# Substitutions in a nanobody designed against an Acidisoma DUF2218 protein

The starting design is a 117-residue nanobody (VHH), modelled against a largely helical surface of a DUF2218 domain-containing protein from Acidisoma.

Target sequence: MTETVLTIAAGAEARWPTAMPARYMGQLCKHFAHRLRVTLNEKDGSIDFDTGRCVLQAESDVLVMRVEAVSEAELPRLQRVVLSHLQRFAFREMTEADLAAIAWVKA

Starting nanobody: EVQLVESGGGLVQPGRSLTLSCAASGSTFSSGWSGWYRQAPGKQRELVAAIFGSTPNYADSVKGRFTISRDNAKNSIYLQMNSLRPEDTALYYCARDNDEHLDELYWGQGTQVTVSS

Numbering runs sequentially along each chain, without an antibody scheme. All structures and binding effects here are computed, so however plausible they look, none has been measured.

The site mixes arginines and histidines with hydrophobic patches. From the nanobody's CDR3, Leu102 rests against target Phe32, Phe49 and Val81, while Asp97, Asp99 and Asp103 form salt bridges with target Arg88, Arg35 and Arg80, respectively. Binder Trp33 lies on target Arg88 and Phe89, binder Phe52 on His31 and Phe89, and framework Leu47 on target Phe91.

Each variant is built from, and compared with, the best design so far, called the template. Substitutions always refer to the nanobody.

## L102W

L102W is predicted to diminish binding. In CDR3, tryptophan keeps leucine's contacts with target Phe32, Phe49 and Val81 and adds Leu36, so the contacts alone don't explain the decline. Perhaps the loop, as it stands, accommodates the larger ring poorly. Leucine stays.

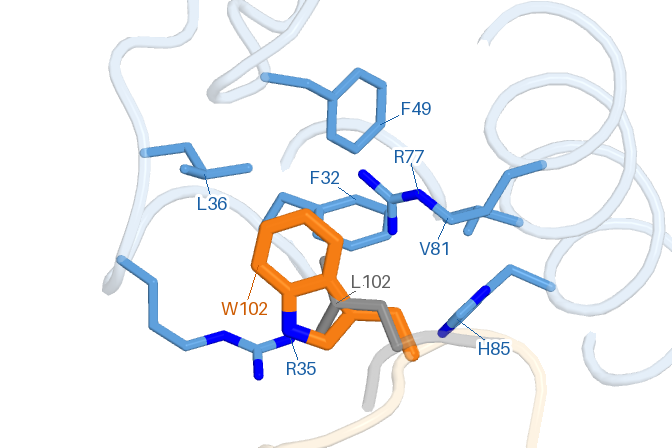
L102W, with the old side chain in gray, the new one in orange and target residues, including Phe32, Leu36, Phe49 and Val81, in blue. In every panel, a dashed line is a polar contact in that particular model; the text goes by what most predictions agree on, which may be fewer bonds.

## D99E

The CDR3 substitution D99E is predicted to be neutral. The longer acid gives up the salt bridge to target Arg35, but hydrogen-bonds to His34 and makes a backbone hydrogen bond with Arg35. These changes may roughly cancel, and the template is unchanged.

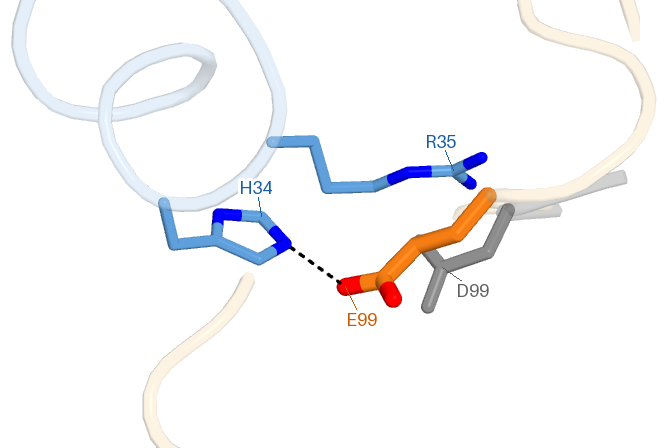
D99E beside target His34 and Arg35.

## N57D

N57D, in CDR2, is predicted to boost binding. Asparagine lies against target Phe91 and Arg92, and aspartate keeps both contacts while adding a salt bridge to Arg92. The likely benefit is a complementary charge with almost no change in shape. This variant becomes the template.

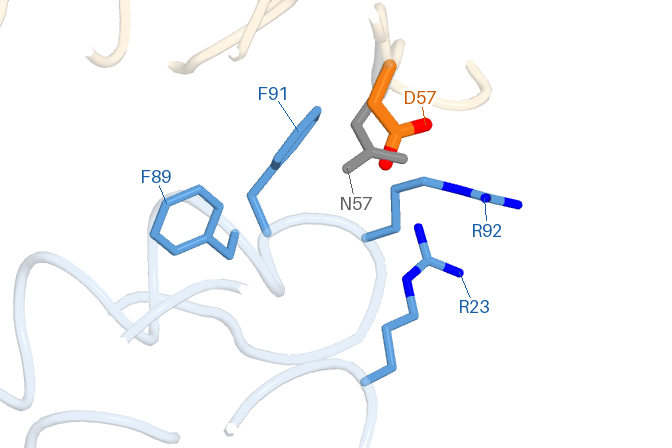
N57D with target Phe89, Phe91 and Arg92.

## W33M, L102V and D103I

Together, W33M, L102V and D103I are predicted to be strongly deleterious. They remove the CDR1 ring on target Arg88 and Phe89, shorten the side chain facing Phe32, and take away the acid paired with Arg80. The variant cannot be placed reliably on the target, so its contacts are unknown, and it is dropped.

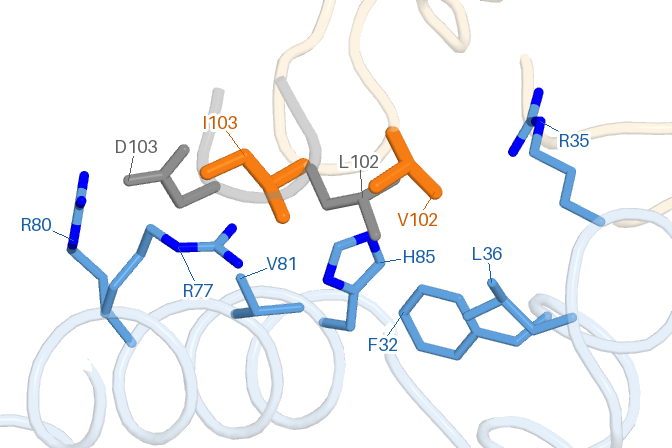
L102V and D103I near target Phe32, Arg80 and Val81.

## G53E and D99E

Pairing G53E with D99E is predicted to be beneficial. In CDR2, where glycine had no steady contact, Glu53 just grazes target Lys30. Binder Glu99 again trades the salt bridge for hydrogen bonds with target His34 and Arg35. Extra negative charge may suit this basic surface, but neither substitution is tested alone on this template. Both carry forward.

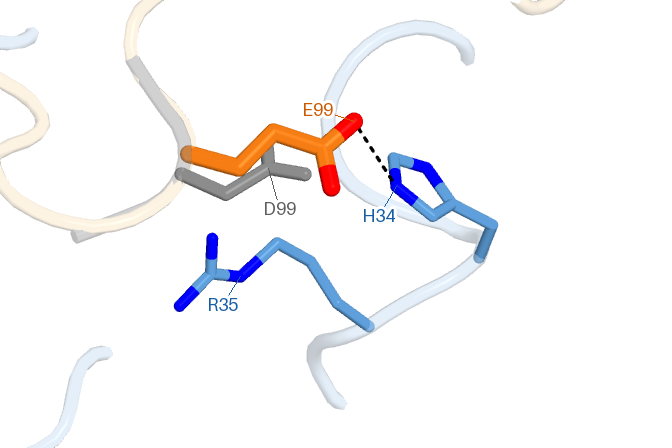
D99E next to target His34 and Arg35.

## L102W on the updated template

Here L102W is again predicted to diminish binding. As before, the ring adds target Leu36 to leucine's Phe32, Phe49 and Val81, a reminder that touching more residues need not mean fitting better. The template keeps leucine.

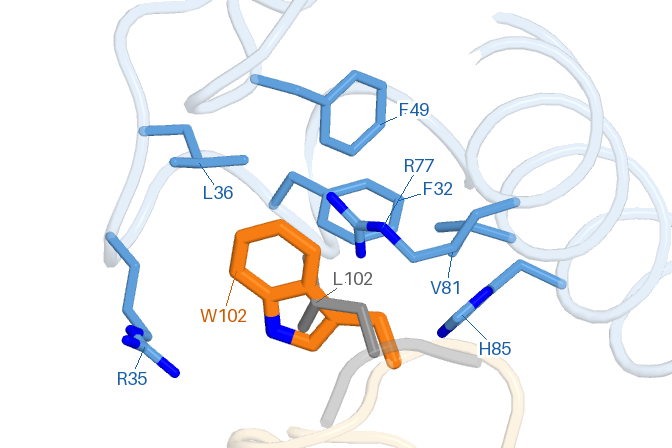
L102W among target Phe32, Leu36, Phe49 and Val81.

## D97P, L102W and L105Q

The CDR3 combination of D97P, L102W and L105Q is predicted to boost binding. Position 97 loses its hydrogen bond to target His31 and its salt bridge to Arg88, with proline resting on His31 and His85. Binder Trp102 now meets target His31, Phe32, Arg35, Leu36, Val81 and His85, makes a backbone hydrogen bond with His85, and leaves Phe49. Binder Gln105 keeps leucine's contact with target Arg88, and binder Asp103 gains packing against Arg77.

Proline restricts the backbone, so it may shape the loop in a way that seats tryptophan better, although this variant cannot separate the contributions. All three substitutions enter the template.

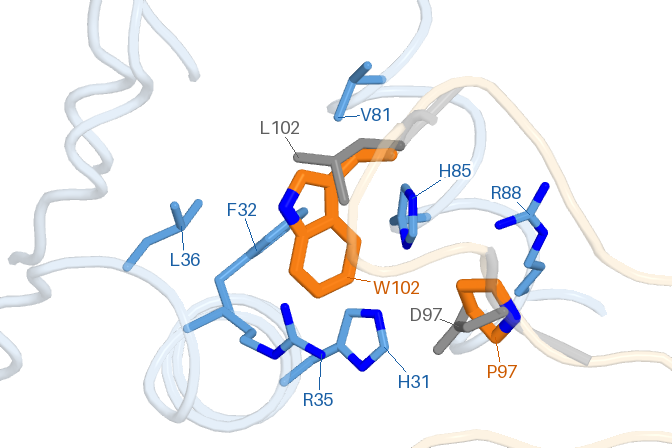
L102W and D97P with target His31, Phe32, Arg35, His85 and Arg88.

## F52E, E99S and D103E

F52E, E99S and D103E are predicted to diminish binding sharply. In CDR2, Phe52 spans target Gln27, Lys30, His31 and Phe89, whereas glutamate only touches Phe89 and hydrogen-bonds to His31. Binder Glu99, which in this template engages target His34 and forms a salt bridge with Arg35, gives way to a serine with just a backbone hydrogen bond to Arg35. The longer acid at 103 loses salt bridges to target Arg77 and Arg80. Any of these losses could matter, and the variant is set aside.

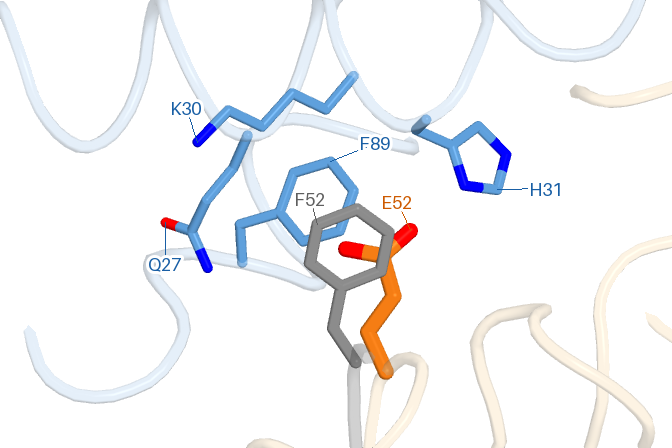
F52E facing target Gln27, Lys30, His31 and Phe89.

## P97A and E99G

Combining P97A and E99G is predicted to be highly deleterious. Alanine lacks proline's packing on target His31 and His85, and glycine only brushes His34 and Arg35. Binder Trp102 also loses packing on target His31 and His85, which would fit a more flexible CDR3. Neither substitution is kept.

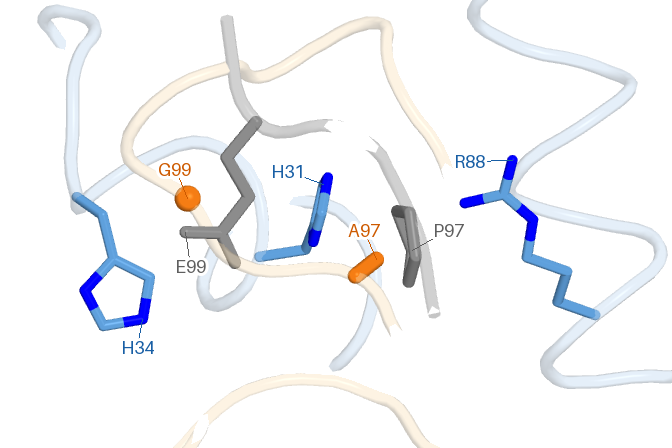
E99G and P97A near target His31, His34 and Arg88, with the old binder superimposed on the new pose.

## F52N and D57I

A large loss of binding is predicted for F52N with D57I. The pair removes the ring lying over target His31 and Phe89 along with the charge that pairs with Arg92. No dependable model of the complex emerges to show what the replacements do, and the template stands.

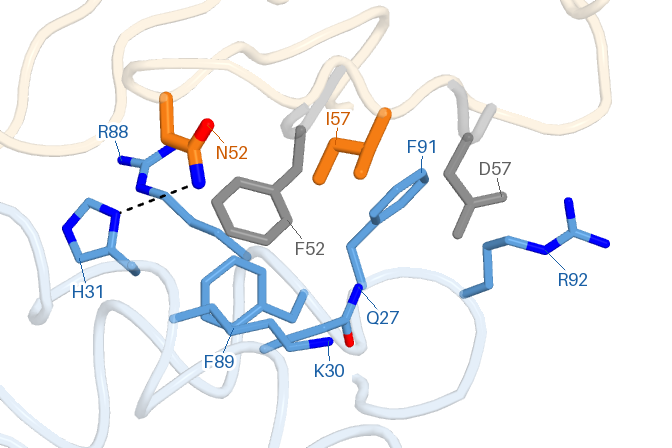
D57I and F52N with target His31, Phe89, Phe91 and Arg92.

## E53G, D57N and Q105L

E53G, D57N and Q105L, all returns to starting residues, are predicted to be severely deleterious. The template residues graze target Lys30, pair with Arg92 and lie against Arg88, respectively. Losing two acids may reduce attraction to this basic site, but the variant's placement is too uncertain to check that. It is not adopted.

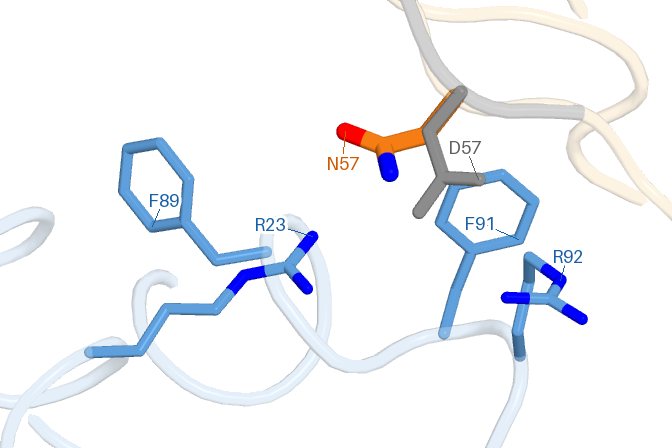
D57N near target Phe91 and Arg92, with the variant superimposed on the earlier design's pose.

## Y58F and W102A

Y58F plus W102A is predicted to diminish binding greatly. At CDR2 position 58, either ring only skims target Phe91 and Arg92. Alanine at 102 replaces tryptophan's broad packing with glancing contacts around target Val81 and His85. That looks like the likelier cause, though Y58F is not tested separately. Both are discarded.

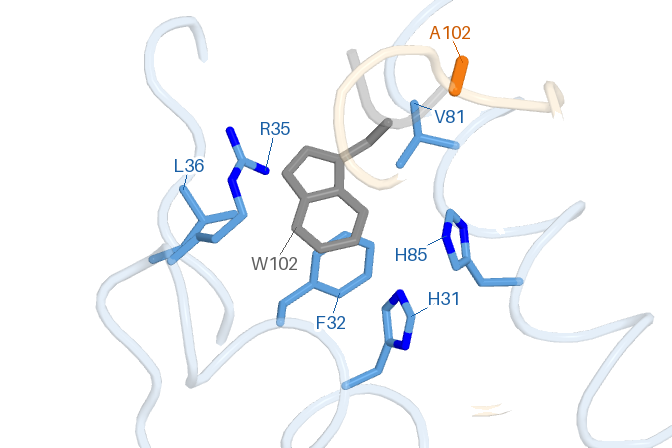
W102A among target His31, Phe32, Leu36, Val81 and His85.

## T28I

T28I is predicted to leave binding essentially unchanged. Neither side chain at this CDR1 position makes steady contact with the target. The neighbouring binder Phe29 picks up target His34 without evident benefit, and threonine stays.

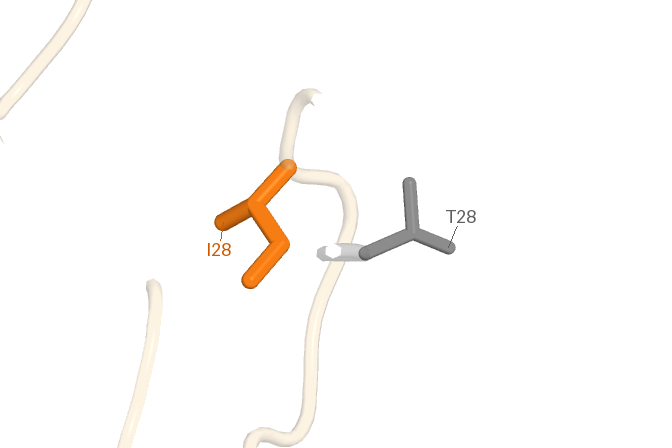
T28I, with no target residue near enough to draw.

## D103I

On its own, D103I is predicted to be strongly deleterious. Aspartate forms salt bridges with target Arg77 and Arg80, while isoleucine merely leans on Arg80. Target His85 also loses its contact with binder Pro97 and its backbone hydrogen bond with binder Trp102. The acid therefore seems to help anchor the surrounding loop, and it is retained.

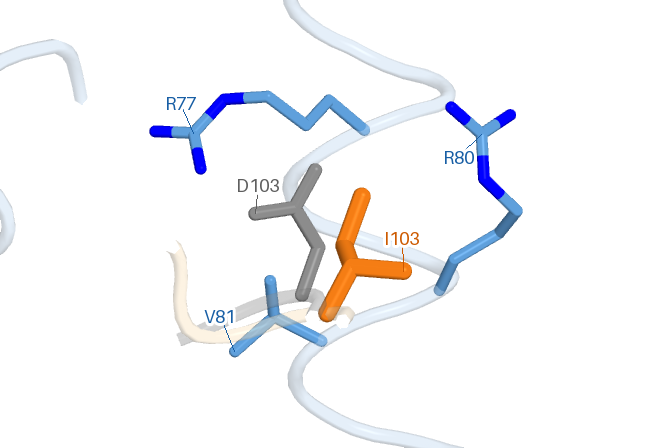
D103I beside target Arg77, Arg80 and Val81.

## D103W and Q105Y

With D103W and Q105Y, binding is predicted to diminish steeply. The new rings touch target Arg77 and Arg88, respectively, but the salt bridges from position 103 vanish. Binder Pro97 also loses target His85, and binder Glu99 loses His34. Aromatic bulk appears to be a poor replacement for charge here, and the template is unchanged.

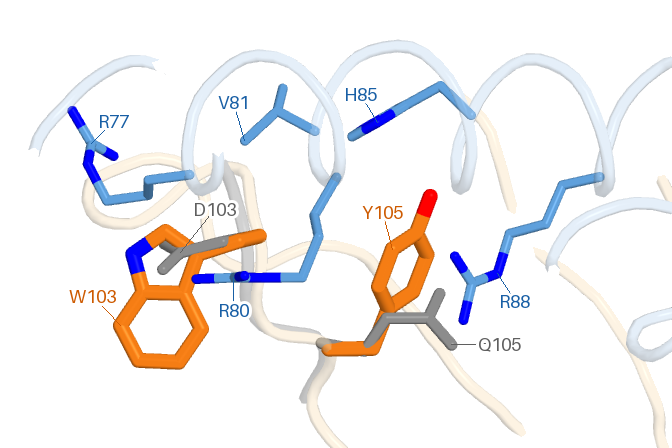
D103W and Q105Y with target Arg77, Arg80, His85 and Arg88.

## F52V

The single substitution F52V is predicted to be very deleterious. Valine still reaches target Phe89, but not Gln27, Lys30 or His31, and binder Trp102 loses its backbone hydrogen bond with target His85. New contacts from binder Ser30 and Trp33 do not compensate. The position apparently needs the ring's reach as well as its hydrophobicity, so phenylalanine stays.

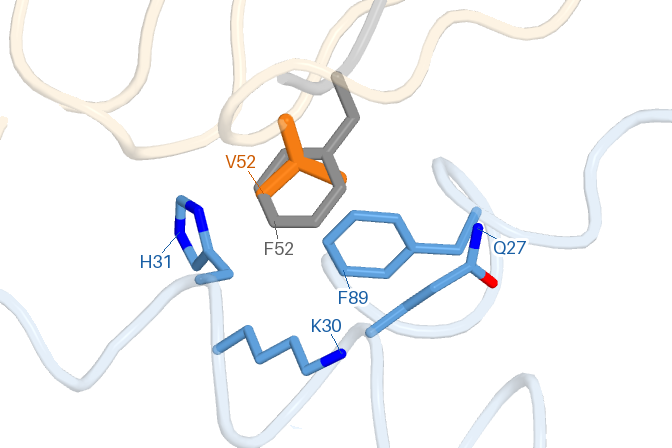
F52V opposite target Gln27, Lys30, His31 and Phe89.

## D57N, W102L and Q105D

D57N, W102L and Q105D are together predicted to diminish binding. Asparagine forfeits the salt bridge to target Arg92, and leucine returns to the smaller patch of Phe32, Phe49 and Val81. Binder Asp105 gains a salt bridge to target Arg88, seemingly too little to offset those losses. None carries forward.

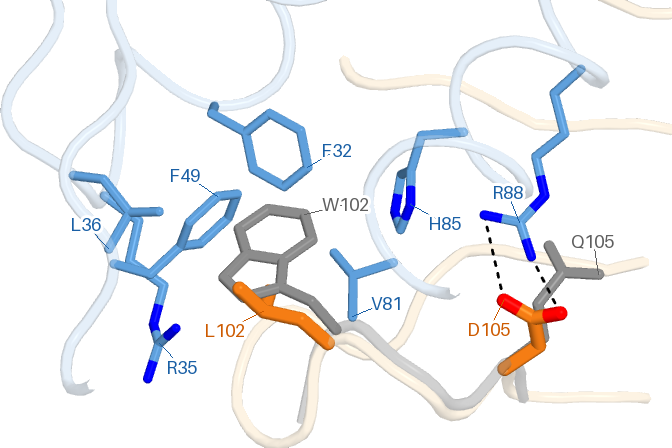
W102L and Q105D with target Phe32, Phe49, Val81 and Arg88.

## F52W and W102E

F52W with W102E is predicted to be highly deleterious. Tryptophan at 52 covers the same target residues as phenylalanine. Glutamate at 102 forms salt bridges with target Arg35 and Arg77 but abandons His31, Phe32, Leu36 and His85, while binder Glu99 loses target His34. Lost packing at 102 is a plausible cause, though a cost from F52W cannot be excluded. The template stands.

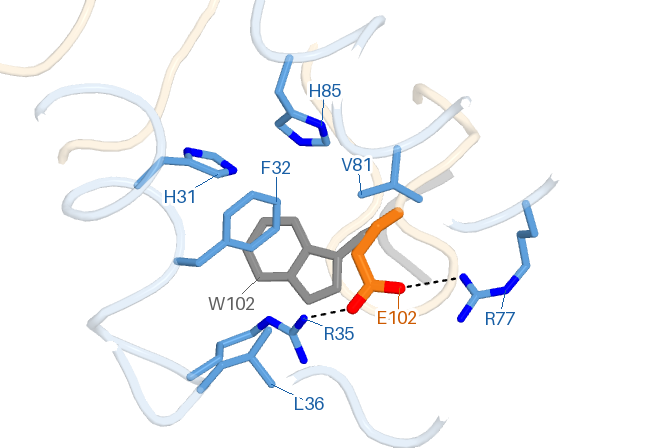
W102E among target Phe32, Arg35, Arg77, Val81 and His85.

## The resulting design

The best design overall carries G53E, N57D, D97P, D99E, L102W and L105Q. It is predicted to bind far better than the starting nanobody, and its interface is modelled with confidence.

Final nanobody: EVQLVESGGGLVQPGRSLTLSCAASGSTFSSGWSGWYRQAPGKQRELVAAIFESTPDYADSVKGRFTISRDNAKNSIYLQMNSLRPEDTALYYCARPNEEHWDEQYWGQGTQVTVSS

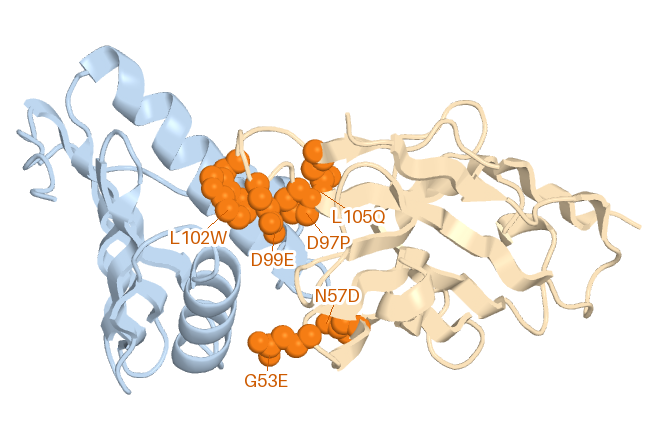
The whole final complex, with the target in pale blue, the binder in pale orange and side chains that differ from the start as orange spheres.

## What this target wants from a binder

The predictions favor aromatic packing flanked by well-placed acids. On the binder, that means phenylalanine at 52, reaching from target Gln27 to Phe89, and tryptophan at 102, against Phe32, Val81 and His85. That tryptophan is favored only in the company of binder Pro97 and Gln105, so the three are best treated as a set. Binder Trp33 and Leu47 supply further packing, though neither is tested alone.

Among the acids, the clearest support is for Asp57, facing target Arg92, and Asp103, facing target Arg77 and Arg80. Binder Glu53 and Glu99 are favored as a pair, with Glu99 engaging target His34 and Arg35.

The predictions argue against small or polar replacements for the rings at 52 and 102, hydrophobic replacements for Asp103, and trimming positions 97 and 99 together. Even on this arginine-rich surface, they favor a new salt bridge where it preserves the packing already in place.